Shaping a nanobody against tRNA 2-thiouridine synthesizing protein A

The target is tRNA 2-thiouridine synthesizing protein A, a small bacterial sulfur carrier. Its sequence is: MRWDAGRMGCGELIVGLKQRLATLPPGSSLELLAEDPGVSEDLPAWCRLTGHRLVEAHPPRYVIEPRKEA

The site is mostly helical and mixes charged with hydrophobic side chains. The binder is a nanobody, numbered sequentially rather than by an antibody scheme, and starts as: QVQLVESGGGLVQAGGSLRLSCAASGFTVSRASSGWYRQAPGKEREFVAAILSSSGSTYYADSVKGRFTISRDNAKNTVYLQMNSLKPEDTAVYYCAVDIKSEYDGHDGYLYWGQGTQVTVSS

In silico complex, binder last:
Amino acid sequence: MRWDAGRMGCGELIVGLKQRLATLPPGSSLELLAEDPGVSEDLPAWCRLTGHRLVEAHPPRYVIEPRKEA
Amino acid sequence: QVQLVESGGGLVQAGGSLRLSCAASGFTVSRASSGWYRQAPGKEREFVAAILSSSGSTYYADSVKGRFTISRDNAKNTVYLQMNSLKPEDTAVYYCAVDIKSEYDGHDGYLYWGQGTQVTVSS
Repeated sequence: MRWDAGRMGCGELIVGLKQRLATLPPGSSLELLAEDPGVSEDLPAWCRLTGHRLVEAHPPRYVIEPRKEA
Repeated sequence: QVQLVESGGGLVQAGGSLRLSCAASGFTVSRASSGWYRQAPGKEREFVAAILSSSGSTYYADSVKGRFTISRDNAKNTVYLQMNSLKPEDTAVYYCAVDIKSEYDGHDGYLYWGQGTQVTVSS
């Protein structure tokens, strides 16, 4: 799945990211394009807090894999 | 050395409220993203709420949205979880966690966990 969020603010962006990740089948990933500068700090933290894997982080491009840690 | 001490748990009747506190030392709460988690007997630990350091944005598990509020008080270096309209299903040990970014790579980090505080909601 690919999502170009443009310059969407990080707060709204992460809500939309949560919703999209919930629709992914196991082993799938989401490619995110996000231009908001706050995403480079908040997205890695959100992934660690919620258990999602941040596979790639090369702003403005990110790849997220939905995962839960035990 | 990072330390987290949770408090504010206890026994409460359904429909009641509790406020949990997570007092932090060894880092500044305003510079770290934080979360609350819970684990009921025989279940896996689950995400409850998060507050992100850069934006201050908050996120909630669907089961608690509208009833729980995560917040922080930077002057007290403390993270809070306000729990309203409590249900017996909310009975669990509640843990706070903080995300500490790696000094070497801003995309890498580690979660530090508190000891947990028991919340029991009677019907």

All structures and binding effects here are computed, not measured. Each variant is built on and compared with the reference, the best design so far.

Would L52I+Y59R give a better binder? No, a far worse one is predicted. In the reference, binder Leu52 and Tyr59 both rest against target Trp46, and Leu52 also meets target Asp42. The variant cannot be placed reliably. Altered branching or a new charge may disturb the cover over the tryptophan, but neither can be blamed alone.

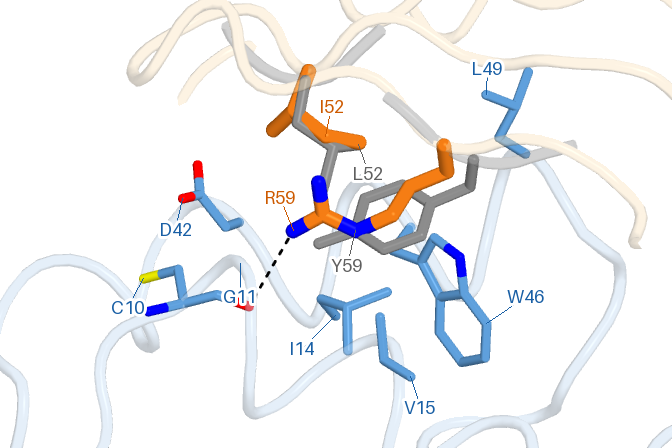
L52I+Y59R is shown near target Ile14, Asp42 and Trp46, with old side chains gray, new ones orange and target residues blue. In every panel, a dashed line is a polar contact in that particular model; the text follows the consensus of the predictions, so the two can differ.

Does K101R make the binder less effective? No, it is predicted to be about equally effective. Lysine and arginine at this CDR3 position both form a salt bridge with target Glu41, so either positive group seems to serve, although arginine also sits near the like charge of target Arg48.

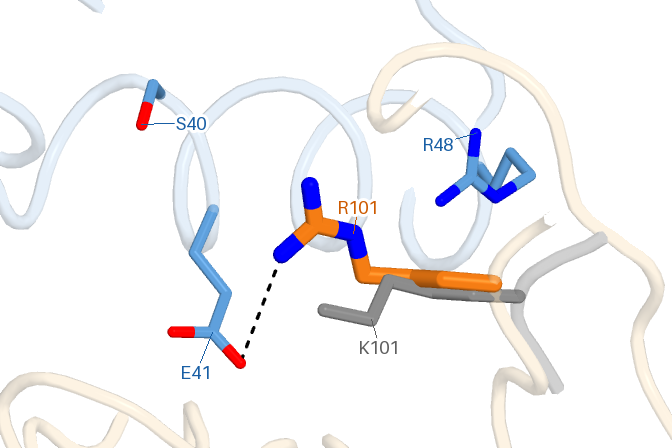
K101R is shown with target Ser40, Glu41 and Arg48.

What is the likely effect of D99M? No real change in binding is expected. Methionine gives up binder Asp99's salt bridge to target Arg48 but still lies against that residue and target Ala45. Elsewhere in CDR3, His107 and Leu111 lose contacts while Tyr104 gains a hydrogen bond to the backbone of target Leu54, perhaps balancing the losses.

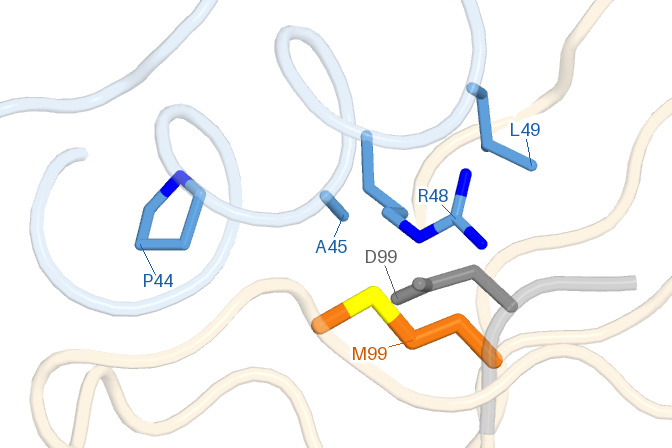
D99M is shown with target Ala45, Arg48 and Leu49.

Would L52F improve on the reference? No, it is modelled as roughly equivalent. The ring keeps leucine's contacts with target Asp42 and Trp46 and also reaches target Ile14 and Ala45, yet the wider contact brings no clear benefit.

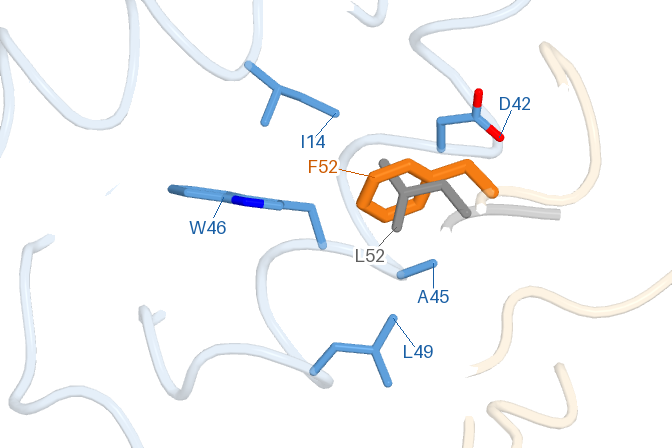
L52F is shown with target Ile14, Asp42, Ala45 and Trp46.

Does D108Y weaken binding? No, predicted binding is about the same. Both side chains only graze target Arg48, which may be why this CDR3 position can trade a charge for a ring.

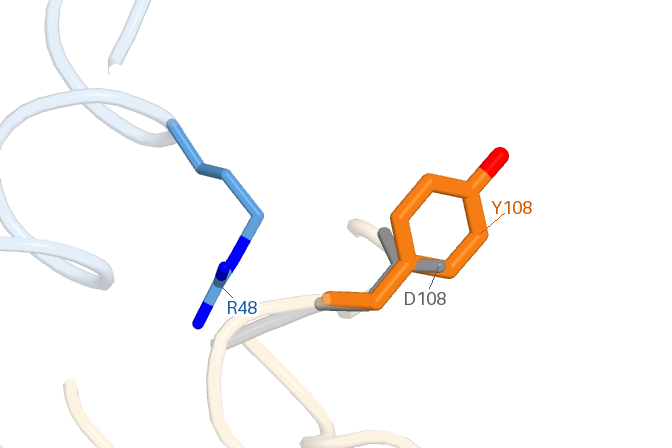
D108Y is shown with target Arg48.

What is S33W likely to do? A large loss in binding is predicted, with no dependable placement on the target. Ser33 in CDR1 just brushes target Ala45 and Leu49, and the gap there is probably too narrow for tryptophan.

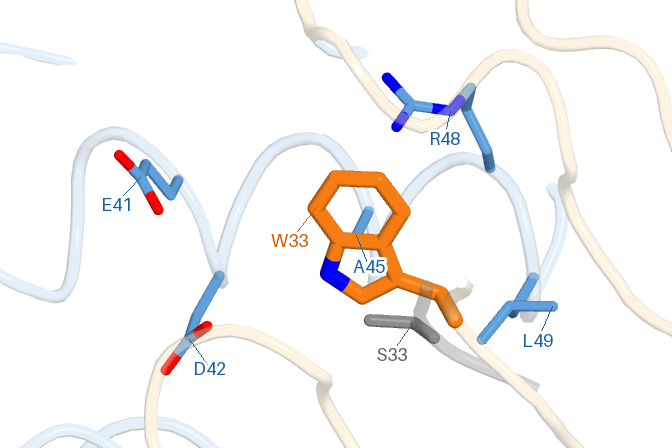
S33W is shown with target Ala45, Arg48 and Leu49.

Would ordering S57V+Y110W+L111W yield a better binder? No, the prediction is far worse, and the binding arrangement becomes uncertain. In the reference, binder Ser57 skims target Gly11, binder Tyr110 skims target Arg48, and binder Leu111 leans on target Leu49. Every replacement is larger, so crowding is plausible, though its source is unresolved.

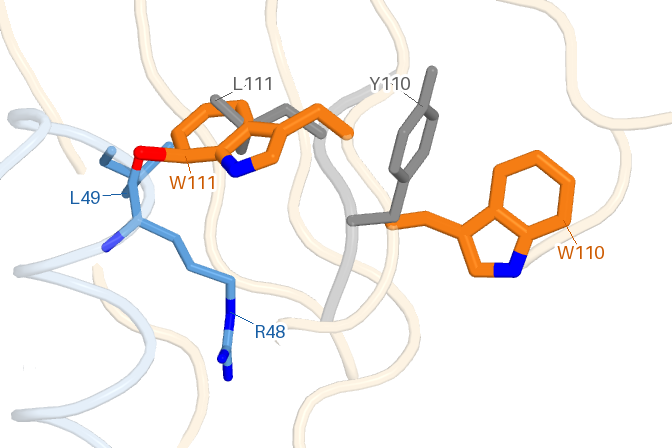
Y110W+L111W is shown with target Arg48 and Leu49.

Does S54Q+Y110F+L111F render the binder less effective? Yes, it is predicted to be less effective, and no trustworthy complex emerges. Binder Ser54 hydrogen-bonds to target Asp42 through its backbone, so a long glutamine may fit poorly at such close range. Another aromatic replacement for binder Leu111 is equally suspect.

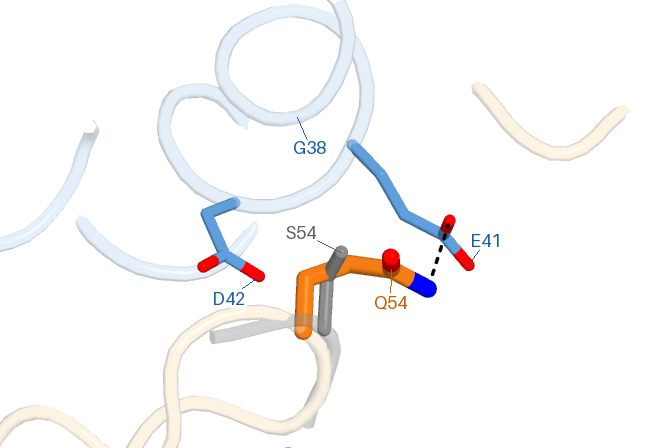
S54Q is shown with target Gly38, Glu41 and Asp42.

What should we expect from S33F+Y59F+G109T? The computed result is a large loss, without a reliable structure to explain it. The binder gains bulk at position 33, loses the hydroxyl from a ring lying against target Trp46, and gives up a flexible glycine near target Arg48. The first change echoes S33W, but any could contribute.

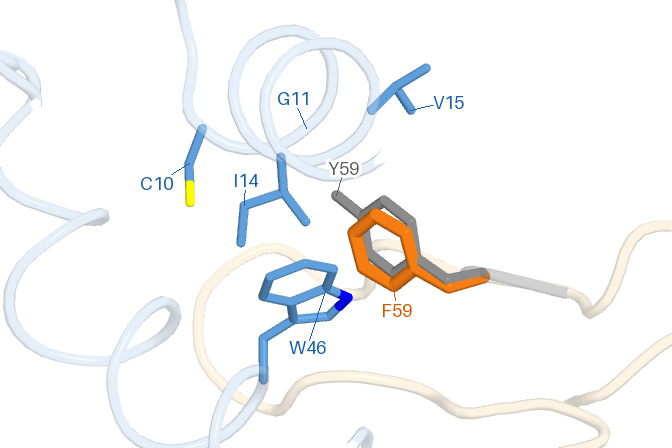
Y59F, with the variant laid onto the reference's pose, is shown with target Gly11, Ile14 and Trp46.

Would S33E make a better binder? No, it is predicted to be far worse and has no convincing position on the target. Glutamate would bring length and charge beside the nonpolar target residues Ala45 and Leu49. Since acidic and aromatic replacements both fare badly, size is the likeliest shared problem.

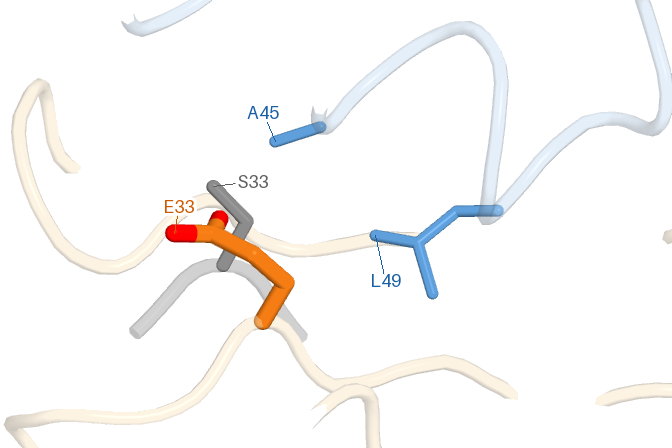
S33E is shown with target Ala45 and Leu49.

Does H107M make the binder less effective? No, it is predicted to be more effective, and it replaces the starting design as the reference. This CDR3 residue keeps its backbone hydrogen bond to target Arg48 and its contact with target Ala57, and now reaches target Ser40. Flexible, nonpolar methionine may follow this surface better than a histidine ring. In CDR2, Leu52 also gains contact with target Ile14, and Ser57 hydrogen-bonds to the backbone of target Gly11.

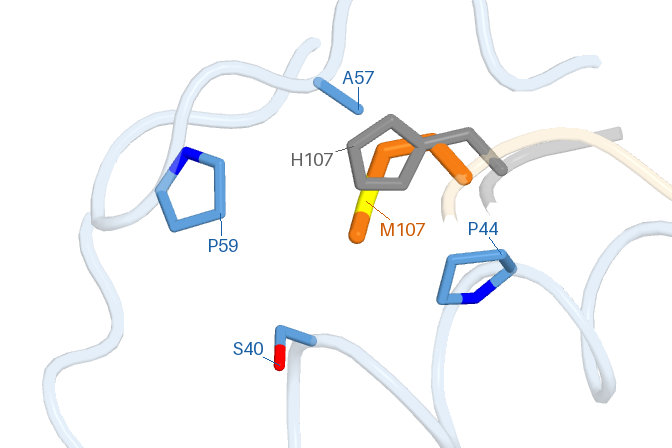
H107M is shown with target Ser40, Pro44, Ala57 and Pro59.

What is the likely effect of S53N+S54A+S102D? A large gain in binding is predicted, and all three substitutions carry forward. Where binder Ser53 hardly met the target, Asn53 hydrogen-bonds to target Glu41 and, through its backbone, to target Asp42. Binder Ala54 keeps the backbone bond to Asp42 and adds contact with target Gly38, while binder Asp99 loses some packing against target Arg48. Binder position 102 has no lasting contact before or after. A better CDR2 fit to the acidic pair is the natural inference, though no substitution is tested alone.

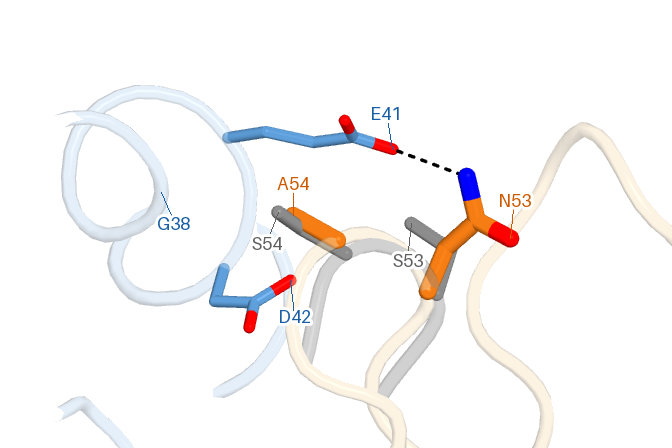
S53N+S54A is shown with target Gly38, Glu41 and Asp42.

Would L52N+S57W+K101H give a better binder? No, a far worse one is expected. Binder Asn52 bonds to the backbone of target Asp42 but abandons leucine's hydrophobic contacts with target Ile14 and Trp46. Binder Trp57 touches target Gly11 without serine's hydrogen bond, and binder His101 lacks the salt bridge to target Glu41. Any of these losses could matter, and new contacts elsewhere apparently do not compensate.

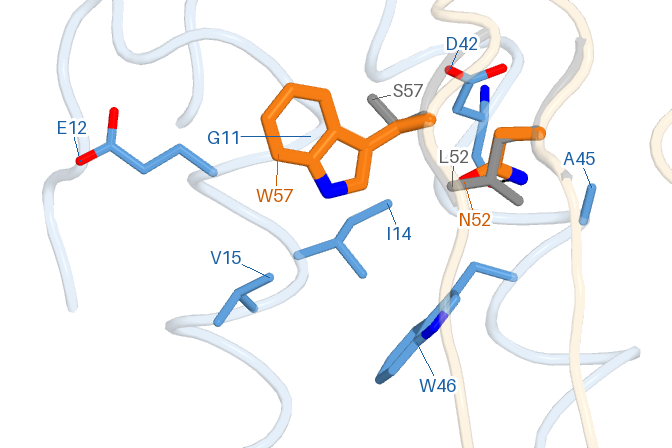
L52N+S57W is shown with target Gly11, Ile14, Asp42 and Trp46.

Does S34Y+A50L weaken binding? No, predicted binding improves, and both substitutions join the reference. Binder Ala50 scarcely reached target Leu49, whereas Leu50 settles against both it and target Trp46, plausibly filling a hydrophobic gap. Binder Tyr34, like the serine before it, only grazes Leu49, but may help indirectly. The gain comes despite some losses, including binder Asn53's backbone bond to target Asp42.

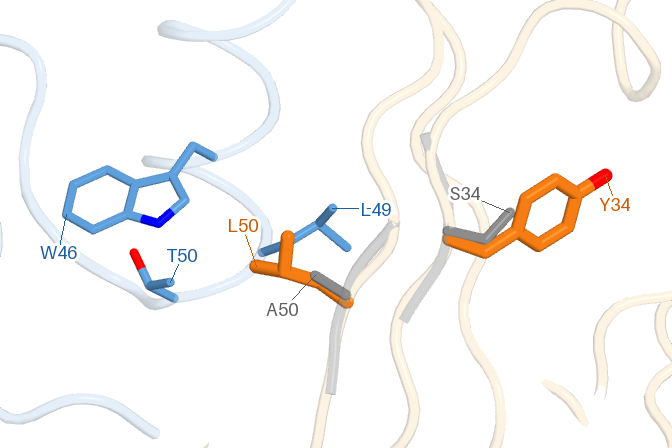
S34Y+A50L is shown with target Trp46, Leu49 and Thr50.

What is L52F likely to do in this reference? A large loss in binding is predicted. Phenylalanine still meets target Ile14, Asp42 and Trp46 but misses target Ala45. Binder Tyr59 loses its contact with target Thr50 and its hydrogen bond to target Glu69, and binder Tyr37 parts from target Ala70. The same substitution is neutral in the starting design, so the remodelled interface, which now includes binder Leu50, may leave less room for a ring.

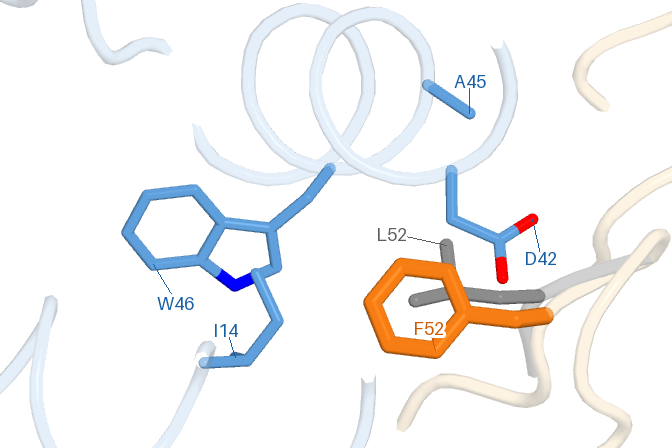
L52F is shown with target Ile14, Asp42, Ala45 and Trp46.

Would Y110A improve the binder? No, it is predicted to be about equivalent, and the reference stays. Either side chain makes only glancing contact with target Arg48, suggesting that this CDR3 ring contributes little.

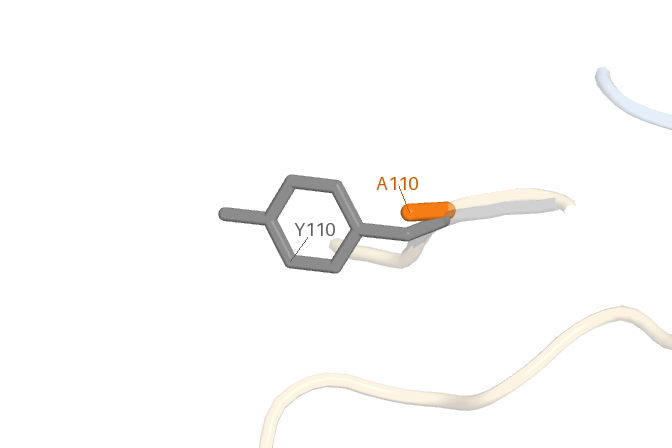
Y110A is shown with no target residue close enough to draw.

The best design is therefore S34Y+A50L+S53N+S54A+S102D+H107M, which has a confidently modelled interface and is predicted to bind far better than the start. Its sequence is: QVQLVESGGGLVQAGGSLRLSCAASGFTVSRASYGWYRQAPGKEREFVALILNASGSTYYADSVKGRFTISRDNAKNTVYLQMNSLKPEDTAVYYCAVDIKDEYDGMDGYLYWGQGTQVTVSS

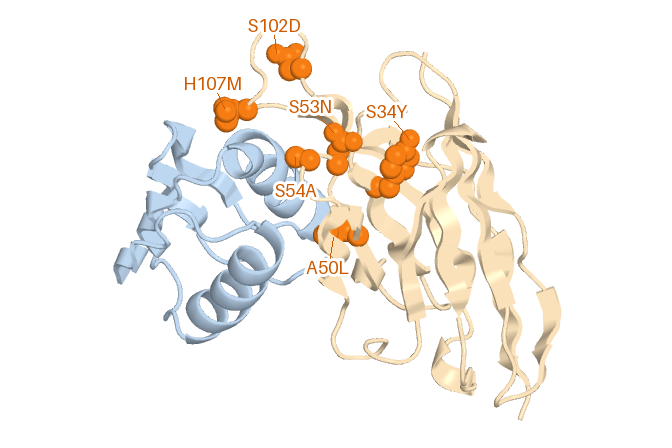
The final complex is shown with the target pale blue, the binder pale orange and the substituted side chains as orange spheres.

The predictions favor a binder that covers the target's hydrophobic Ile14, Trp46 and Leu49 with medium-sized aliphatic side chains, the binder's Leu50, Leu52 and Leu111, flanked by its Tyr37 and Tyr59. For target Glu41 and Asp42, they favor compact CDR2 residues offering side-chain or backbone hydrogen bonds, here Asn53, Ala54 and Ser55, with a positive charge at binder position 101. Methionine at binder position 107 suits the surface by target Ser40, Ala57 and Pro59. Binder Asp62 and Asp99 pair with target Lys18 and Arg48, though the first is untested and the second appears replaceable.

The same predictions argue for keeping binder position 33 small and position 52 a leucine. Less firmly, because the evidence comes from combined substitutions, they discourage extra bulk at binder positions 57 and 111. Above all, they warn against assuming that a light contact means spare room, or that a substitution tolerated once still fits after its neighbors change.